Mutating a nanobody against an AsnC/Lrp ligand-binding domain

The target was a transcription regulator protein containing an AsnC/Lrp ligand-binding domain. Its site spanned a helix (Phe19, Ile23, Lys24), a loop (Glu26, Ile28) and strand residues (Gln29 to Tyr32, and Gln45). Everything said here about structure and binding rests on computational prediction rather than measurement.

Target sequence: MAIGFVLINVTPGAEKKIFDTMIKWEEIQELYPLFGDYDLIAKIQANDYEGLSEIVVNKIRALKGVTETKTLTGAKF

Starting nanobody: EVQLVESGGGLVQAGGFLRLSCELRGSTFSNHAVAWFRQAPGKEREFVAGMSSSTDYAEFVKGRFTISRDNAKSTVYLQMSSLKPEDTAIYFCARGPKGGLISNEEFYGYWGRGTQVTVSS

A model of the two together, with the target as the first chain:
Amino acid sequence: MAIGFVLINVTPGAEKKIFDTMIKWEEIQELYPLFGDYDLIAKIQANDYEGLSEIVVNKIRALKGVTETKTLTGAKF
Amino acid sequence: EVQLVESGGGLVQAGGFLRLSCELRGSTFSNHAVAWFRQAPGKEREFVAGMSSSTDYAEFVKGRFTISRDNAKSTVYLQMSSLKPEDTAIYFCARGPKGGLISNEEFYGYWGRGTQVTVSS
Repeated sequence: MAIGFVLINVTPGAEKKIFDTMIKWEEIQELYPLFGDYDLIAKIQANDYEGLSEIVVNKIRALKGVTETKTLTGAKF
Repeated sequence: EVQLVESGGGLVQAGGFLRLSCELRGSTFSNHAVAWFRQAPGKEREFVAGMSSSTDYAEFVKGRFTISRDNAKSTVYLQMSSLKPEDTAIYFCARGPKGGLISNEEFYGYWGRGTQVTVSS
């Protein structure tokens, strides 16, 4: 099991629509709107690292209006 | 296709009891938050009770309502007691991510169609 945090930017005005779409997804554990350099942050879960990449590339980045993503994967100590 | 189906609403006298049920079809509750909201005529929809890793209740219903769930049946319940005319509303079941904003309706992506609860004096 792998956890990722995805920072997301969208075209201006698309924040609510993209939020309302993403909040329905099974892969989303948490989703928050932000002020500042990014518009949204999502906590996502997958079986492994490849699964996290698939969610980001094939679902999040595929949404019309998503302009940028930055993925932060969980560290282990 | 995710679908939430509420049942158990009806007409009851003040001081009475009702148990609402919400069945989730096409998915499970085990990795999600579930909640009840209500909307009285002419008012905005408001949070009633929610459950994720913890349970939260609106102040106006604490002590009178209990939320619970049966993950094996994919069903959530709202046990309502000491009902008042002010509790008259359409009650909605909702499902969203398990994150900590369980009282905010905007964080629920799936909603049932609602069940009417009417409390007469």

Numbering was sequential along each chain. The 121-residue nanobody initially reached target Glu26 with Ser27 and His32 of CDR1 and Arg95 of CDR3, and made its other contacts through CDR3. Each round mutated the best binder so far, called the incumbent.

Round 1 tested S27H+K98Q+G109D. Ser27 had hydrogen-bonded to target Glu26, Lys98 had paired backbones with target Gln29, and Gly109 had grazed the helix. As a variant of the incumbent, it was predicted to be a weaker binder. No reliable pose emerged to explain why, and the starting design stayed.

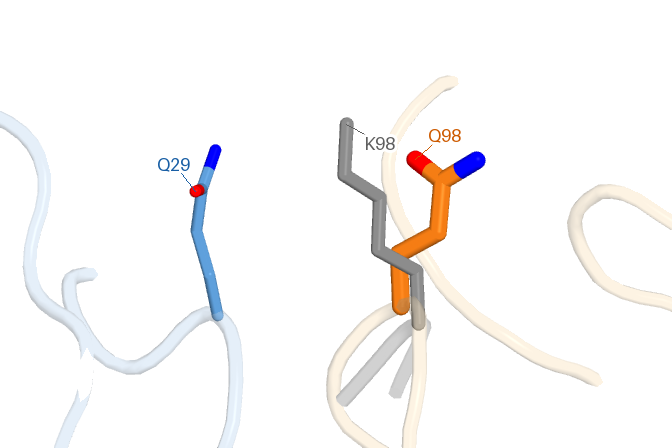
K98Q near target Gln29, overlaid on the earlier pose, with the old side chain gray, the new one orange and the target blue. Each close-up shows one of several predicted models, with close polar atoms joined by dashes; the text counts only contacts that most of the models share.

Round 2 introduced G100N+E106R in CDR3, where Gly100 and Glu106 had only brushed target Tyr32 and Phe19, respectively. This binder was expected to bind far more avidly, and it became the incumbent. Asn100 packed against target Glu30 and hydrogen-bonded to the Leu31 backbone, while Arg106 rested on target Pro33. A short amide suits the exposed backbone of a strand, although the gain could not be assigned to either mutation alone.

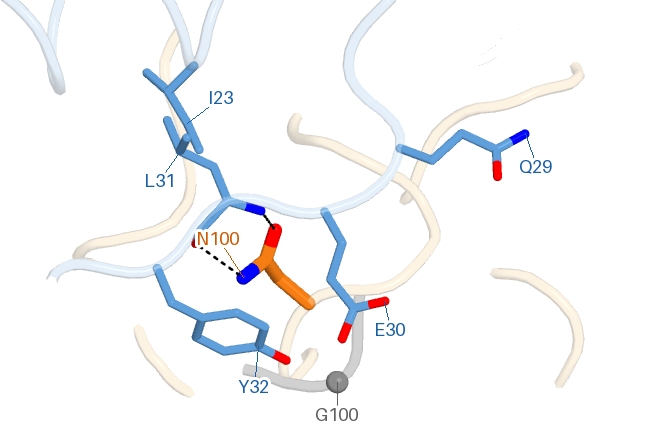
G100N beside target Glu30, Leu31 and Tyr32.

Round 3 combined T28R+G99H+F107I. Thr28 had no lasting contact, Gly99 had shared a backbone hydrogen bond with target Gln29, and Phe107 had lain against target Phe19 and Tyr32. Set against the incumbent, the variant was modelled as a much weaker binder and was dropped. Its placement was uncertain, but histidine may have crowded the strand, and isoleucine lacks a ring to meet the aromatic patch.

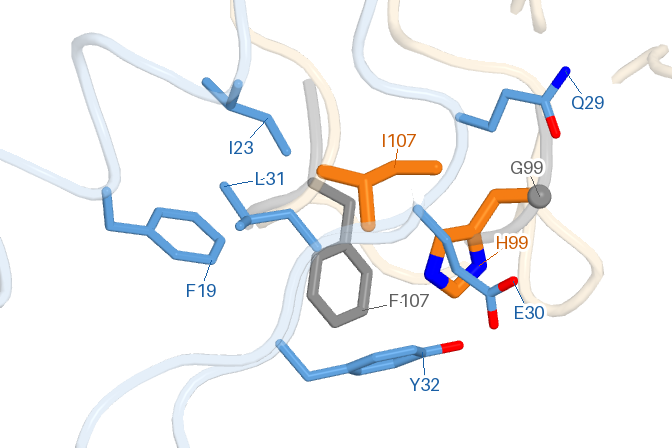
F107I and G99H overlaid on the earlier pose, near target Phe19, Gln29 and Tyr32.

Round 4 made K98L+N100S. Lys98 by then packed against target Gln29, and Asn100 engaged target Glu30 and Leu31. With these mutations, the binder was predicted to bind much worse, so the incumbent stood. Leu98 hardly reached Gln29 and Ser100 merely skimmed Tyr32, although binder Tyr110 gained a hydrogen bond to the target's Lys24 backbone. Both replacements were probably too short to keep the strand contacts.

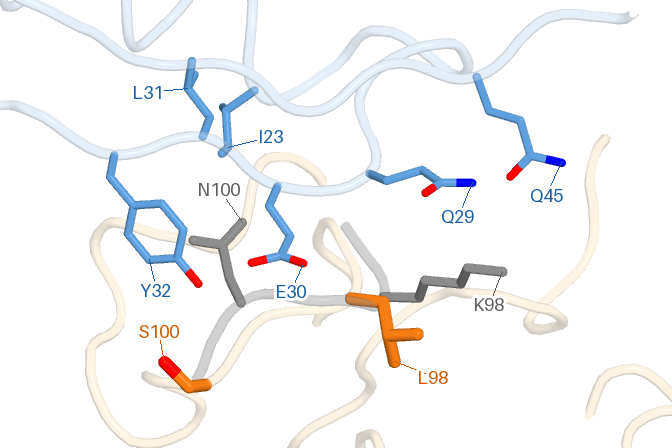
N100S and K98L along target Gln29 to Tyr32.

Round 5 applied G99L+G109P to the glycine bonded to target Gln29 and the glycine grazing target Ile23 and Lys24. Computed affinity turned out far lower, and neither mutation was kept. Pro109 packed on both helix residues, and the binder's Phe107 and Tyr110 added helix contacts. However, Leu99 lost the backbone bond and only brushed Tyr32, while Asn100 left Glu30. Extra helix contact apparently could not repay a loosened hold on the strand.

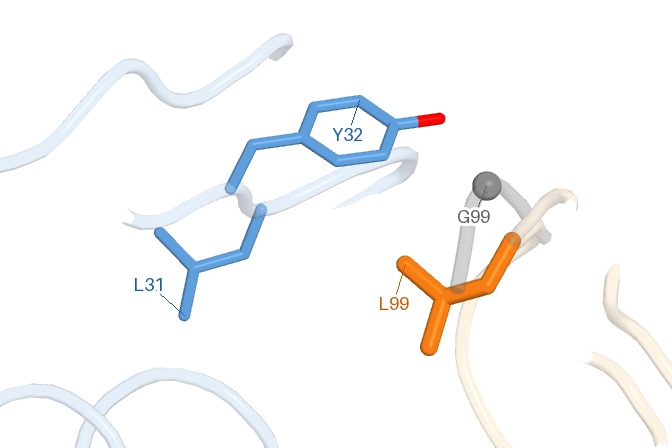
G99L near target Leu31 and Tyr32, with the old binder overlaid on the new pose.

Round 6 paired F107Y+G109S, altering the ring on target Phe19 and Tyr32 and the glycine beside the helix. The pair was predicted to reduce affinity sharply and was discarded. Without a dependable pose, it was unclear which added hydroxyl, if either, was responsible.

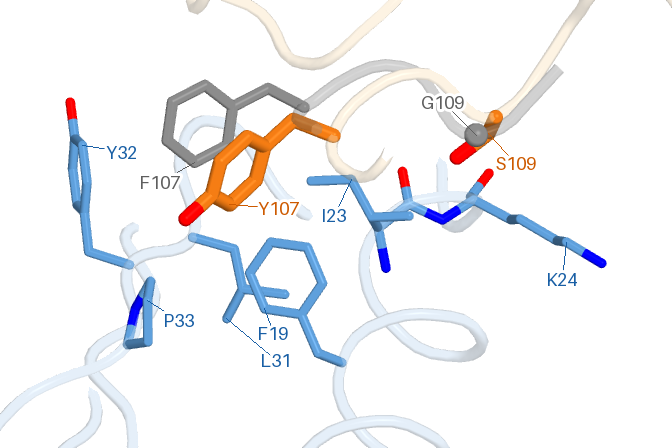
F107Y and G109S near target Phe19, Ile23, Lys24 and Tyr32.

Round 7 tested I102L+F107Y+Y110F. Ile102 had made no steady contact, Phe107 had covered target Phe19 and Tyr32, and Tyr110 had leaned on target Lys24. The variant was predicted to be a stronger binder and became the incumbent. Both new rings kept their predecessors' partners, Leu102 stayed clear of the target, and Asn100 gained packing against Tyr32. No single mutation could be credited, but the acceptance of Tyr107 here cast suspicion on G109S in round 6.

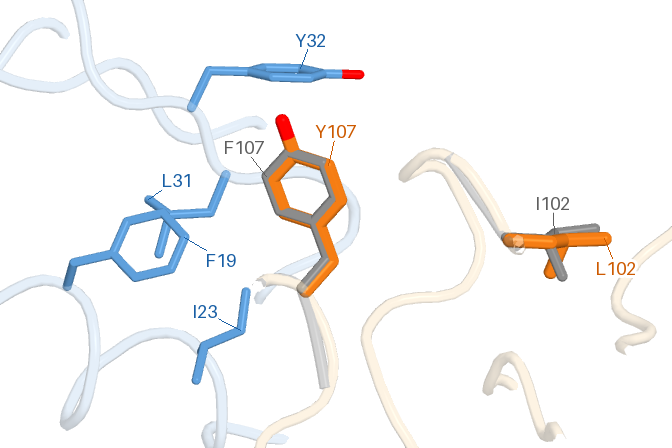
F107Y and I102L, with target Phe19, Ile23, Leu31 and Tyr32.

Round 8 introduced N100M+Y107R. Asn100 had contacted target Glu30, Leu31 and Tyr32, and Tyr107 had met target Phe19 and Tyr32. This binder was expected to bind far less avidly and was set aside. It could not be placed with confidence; plausibly, methionine forfeited the amide's hydrogen bond and arginine fitted the aromatic patch poorly.

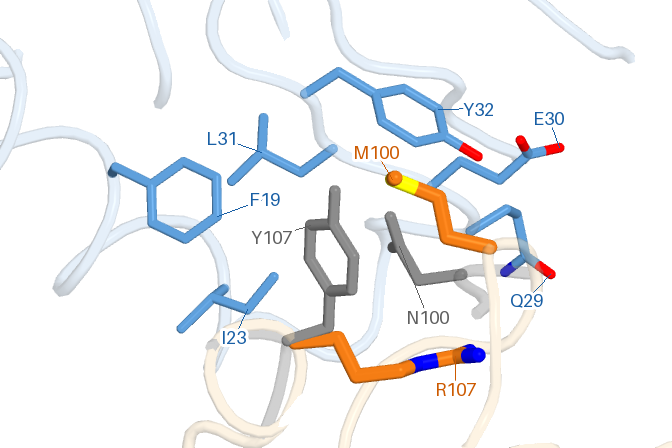
N100M and Y107R overlaid on the earlier pose, near target Phe19, Leu31 and Tyr32.

Round 9 combined H32L+P97I+N100W. Binder His32 had hydrogen-bonded to target Glu26, Pro97 had nestled against target Ile23, Ile28 and Gln29, and Asn100 had held the strand. The variant was modelled as much weaker than the incumbent, which remained. No trustworthy pose resulted. Leucine cannot donate a side-chain hydrogen bond, and losing proline or adding tryptophan may have distorted CDR3.

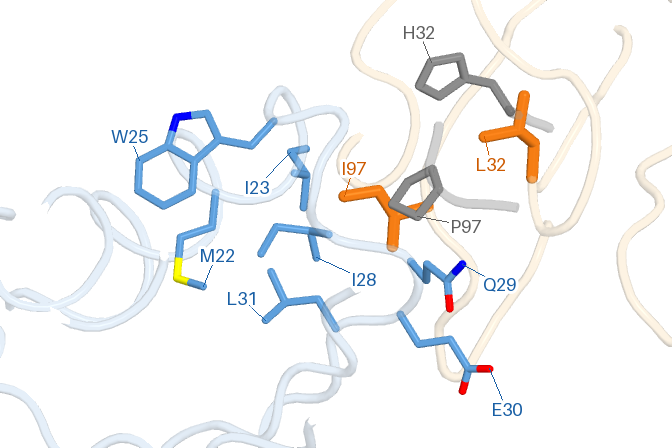
P97I and H32L near target Ile23, Ile28 and Gln29.

Round 10 made G99D+N100R+Y107I, replacing the residues bonded to the target's Gln29 and Leu31 backbones and the ring on its aromatic patch. With these mutations, the binder was predicted to bind far worse and was not retained. Its position was unresolved, and any of the three replacements could have sufficed.

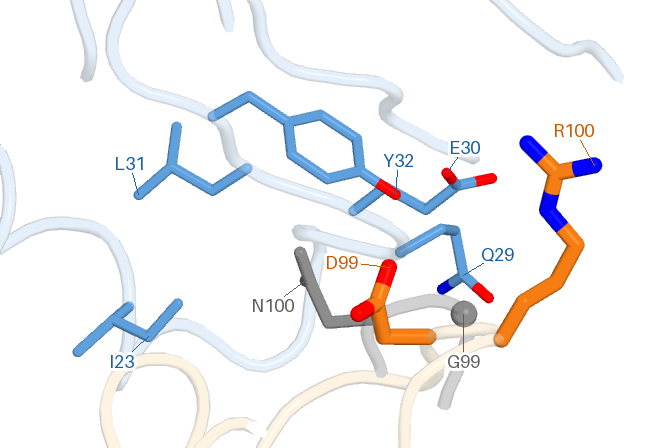
N100R and G99D overlaid on the earlier pose, along target Gln29 to Tyr32.

Round 11 applied N100S+F110Y to the asparagine on the target strand and the ring on target Lys24. Computed affinity came out far lower, leaving the incumbent in place. No clear pose formed. Since Tyr110 had served in earlier incumbents and Ser100 had also featured in round 4, serine was the likelier cause.

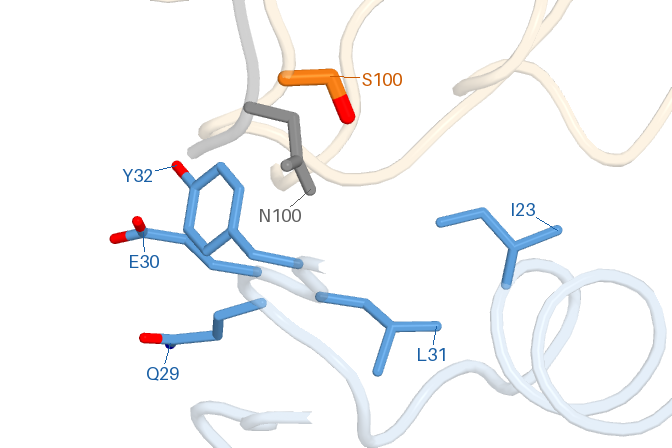
N100S beside target Glu30, Leu31 and Tyr32.

Round 12 tried R95F+G99A+R106Y. Arg95 had formed a salt bridge with target Glu26 and a hydrogen bond to the Lys24 backbone, Gly99 had paired with target Gln29, and Arg106 now only grazed target Phe19. The set was predicted to reduce affinity greatly and was dropped. The complex was poorly defined, but phenylalanine could supply neither of Arg95's polar interactions.

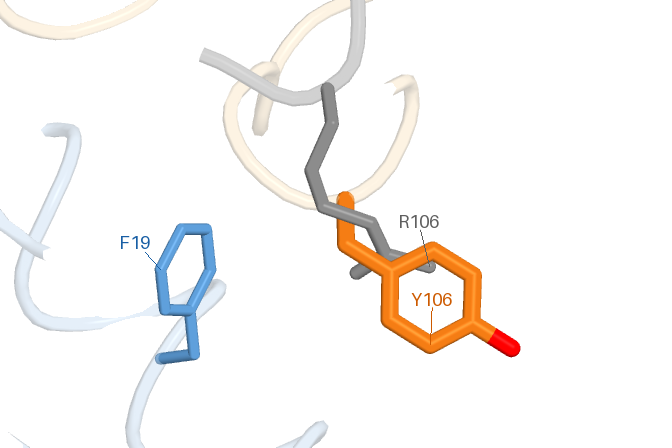
R106Y near target Phe19.

Round 13 tested K98R+Y107Q, where Lys98 had rested on target Gln29 and Tyr107 on target Phe19 and Tyr32. The variant was predicted to be a far weaker binder and was not adopted. It lacked a credible pose. Arginine preserved length and charge reasonably well, so the lost ring seemed the greater disturbance.

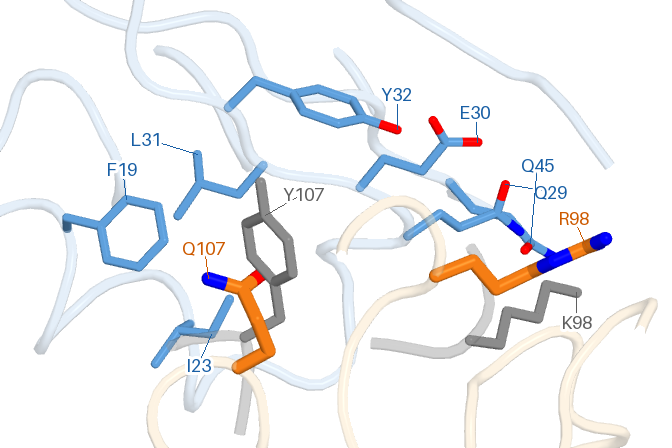
Y107Q and K98R near target Phe19, Gln29 and Tyr32.

Round 14 introduced G99L+G109A+F110I. Gly99 had bonded to target Gln29, Gly109 had skimmed the helix, and Phe110 had packed on target Lys24. This binder was expected to bind much less avidly, and the incumbent stayed. No pose was convincing, though Leu99 may again have disrupted the backbone pairing, as in round 5.

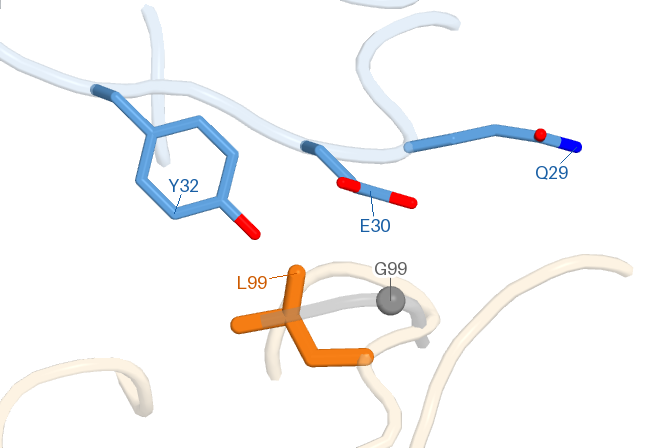
G99L near target Gln29, Glu30 and Tyr32.

Round 15 combined K98R+R106I, changing the lysine against target Gln29 and the arginine grazing target Phe19. The variant was modelled as roughly equivalent to the incumbent, which was kept. Arg98 touched Gln29 only lightly, Ile106 brushed Phe19 and Ile23, and Asn100 lost its packing on Tyr32. This tolerance pointed to Y107Q in round 13, and suggested that arginine was not essential at position 106.

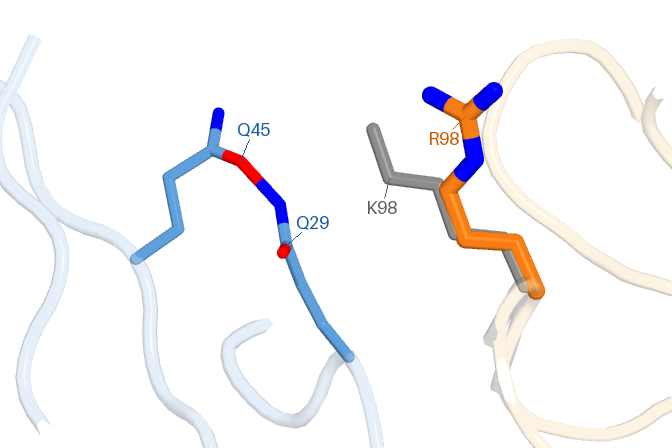
K98R beside target Gln29 and Gln45.

Round 16 made R95M+G99T+Y107L, replacing the binder's partners for target Glu26, Gln29 and the aromatic patch. With these mutations, it was predicted to bind much worse and was discarded. The model settled on no firm arrangement, consistent with removing a charge, a glycine and a ring together.

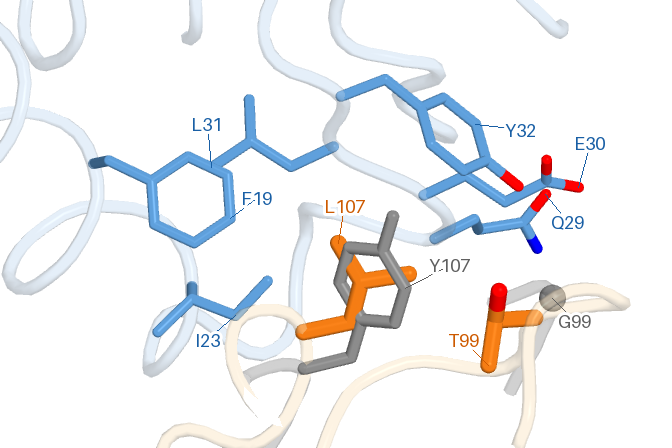
Y107L and G99T near target Phe19, Gln29 and Tyr32.

Round 17 applied L101S+Y108R+F110Y. Leu101 and Tyr108 had no persistent contact in the incumbent, while Phe110 lay on target Lys24. Computed affinity turned out far lower, and nothing was carried forward. The pose was uncertain and the contacts offered no explanation, although Leu101 or Tyr108 may have supported the loop's shape.

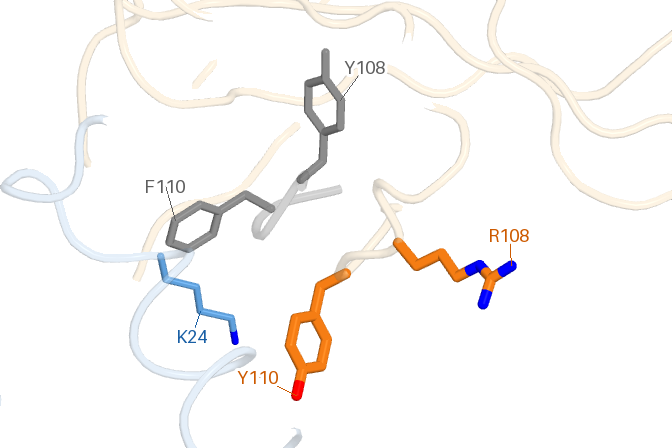
F110Y and Y108R overlaid on the earlier pose, with target Lys24.

Round 18 tried G99T+N100T+R106I, altering the residues bonded to target Gln29 and Leu31 and the arginine near target Phe19. The set was predicted to reduce affinity markedly and was dropped. Thr99 barely reached Tyr32 and Thr100 had no steady contact. Lys98 traded its packing for a backbone bond to Gln29, Ile106 packed on Phe19, and Tyr107 gained target Pro33. As R106I had been tolerated in round 15, the threonines were the probable cause.

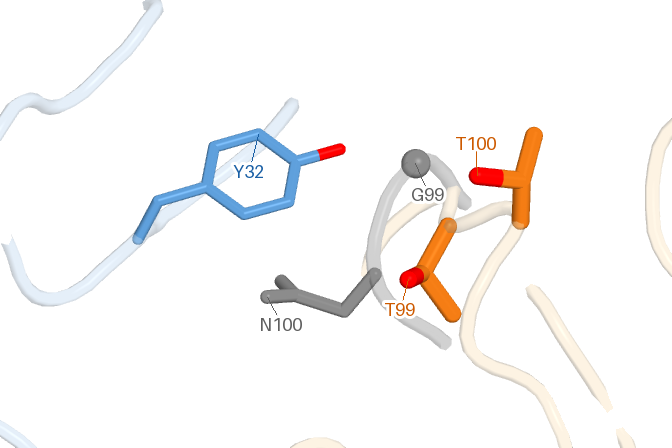
N100T and G99T near target Tyr32, with the old binder overlaid on the new pose.

The best design was therefore that of round 7, carrying G100N+I102L+E106R+F107Y+Y110F. It had a confidently modelled interface and was predicted to bind far better than the starting nanobody.

Final nanobody: EVQLVESGGGLVQAGGFLRLSCELRGSTFSNHAVAWFRQAPGKEREFVAGMSSSTDYAEFVKGRFTISRDNAKSTVYLQMSSLKPEDTAIYFCARGPKGNLLSNERYYGFWGRGTQVTVSS

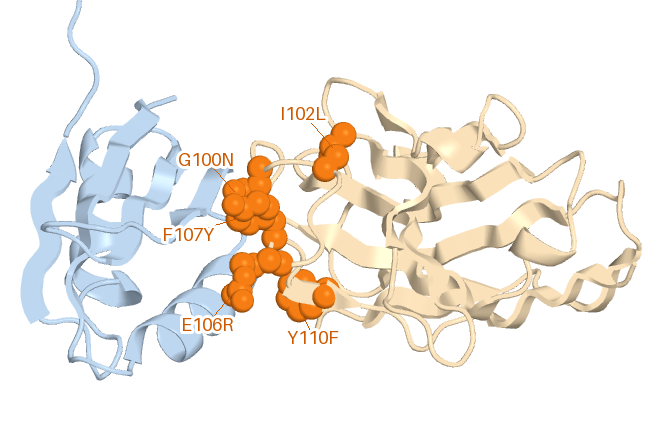
The final complex, with the target pale blue, the binder pale orange and side chains differing from the start as orange spheres.

The predictions favored a binder that followed the target's strand closely, with Pro97 against Ile23, Ile28 and Gln29, a long basic side chain at 98, Gly99 bonded to the Gln29 backbone, and Asn100 bonded to that of Leu31. They also favored a ring at binder position 107 against target Phe19 and Tyr32, another at 110 against target Lys24, and the binder's Arg95, His32 and Ser27 as polar partners for target Glu26. Position 106 appeared more permissive. Every variant that replaced Gly99, Asn100, Gly109 or Arg95, or removed the ring at 107, was predicted to bind worse. Those were the changes to avoid, with the caution that each was tested only alongside other mutations.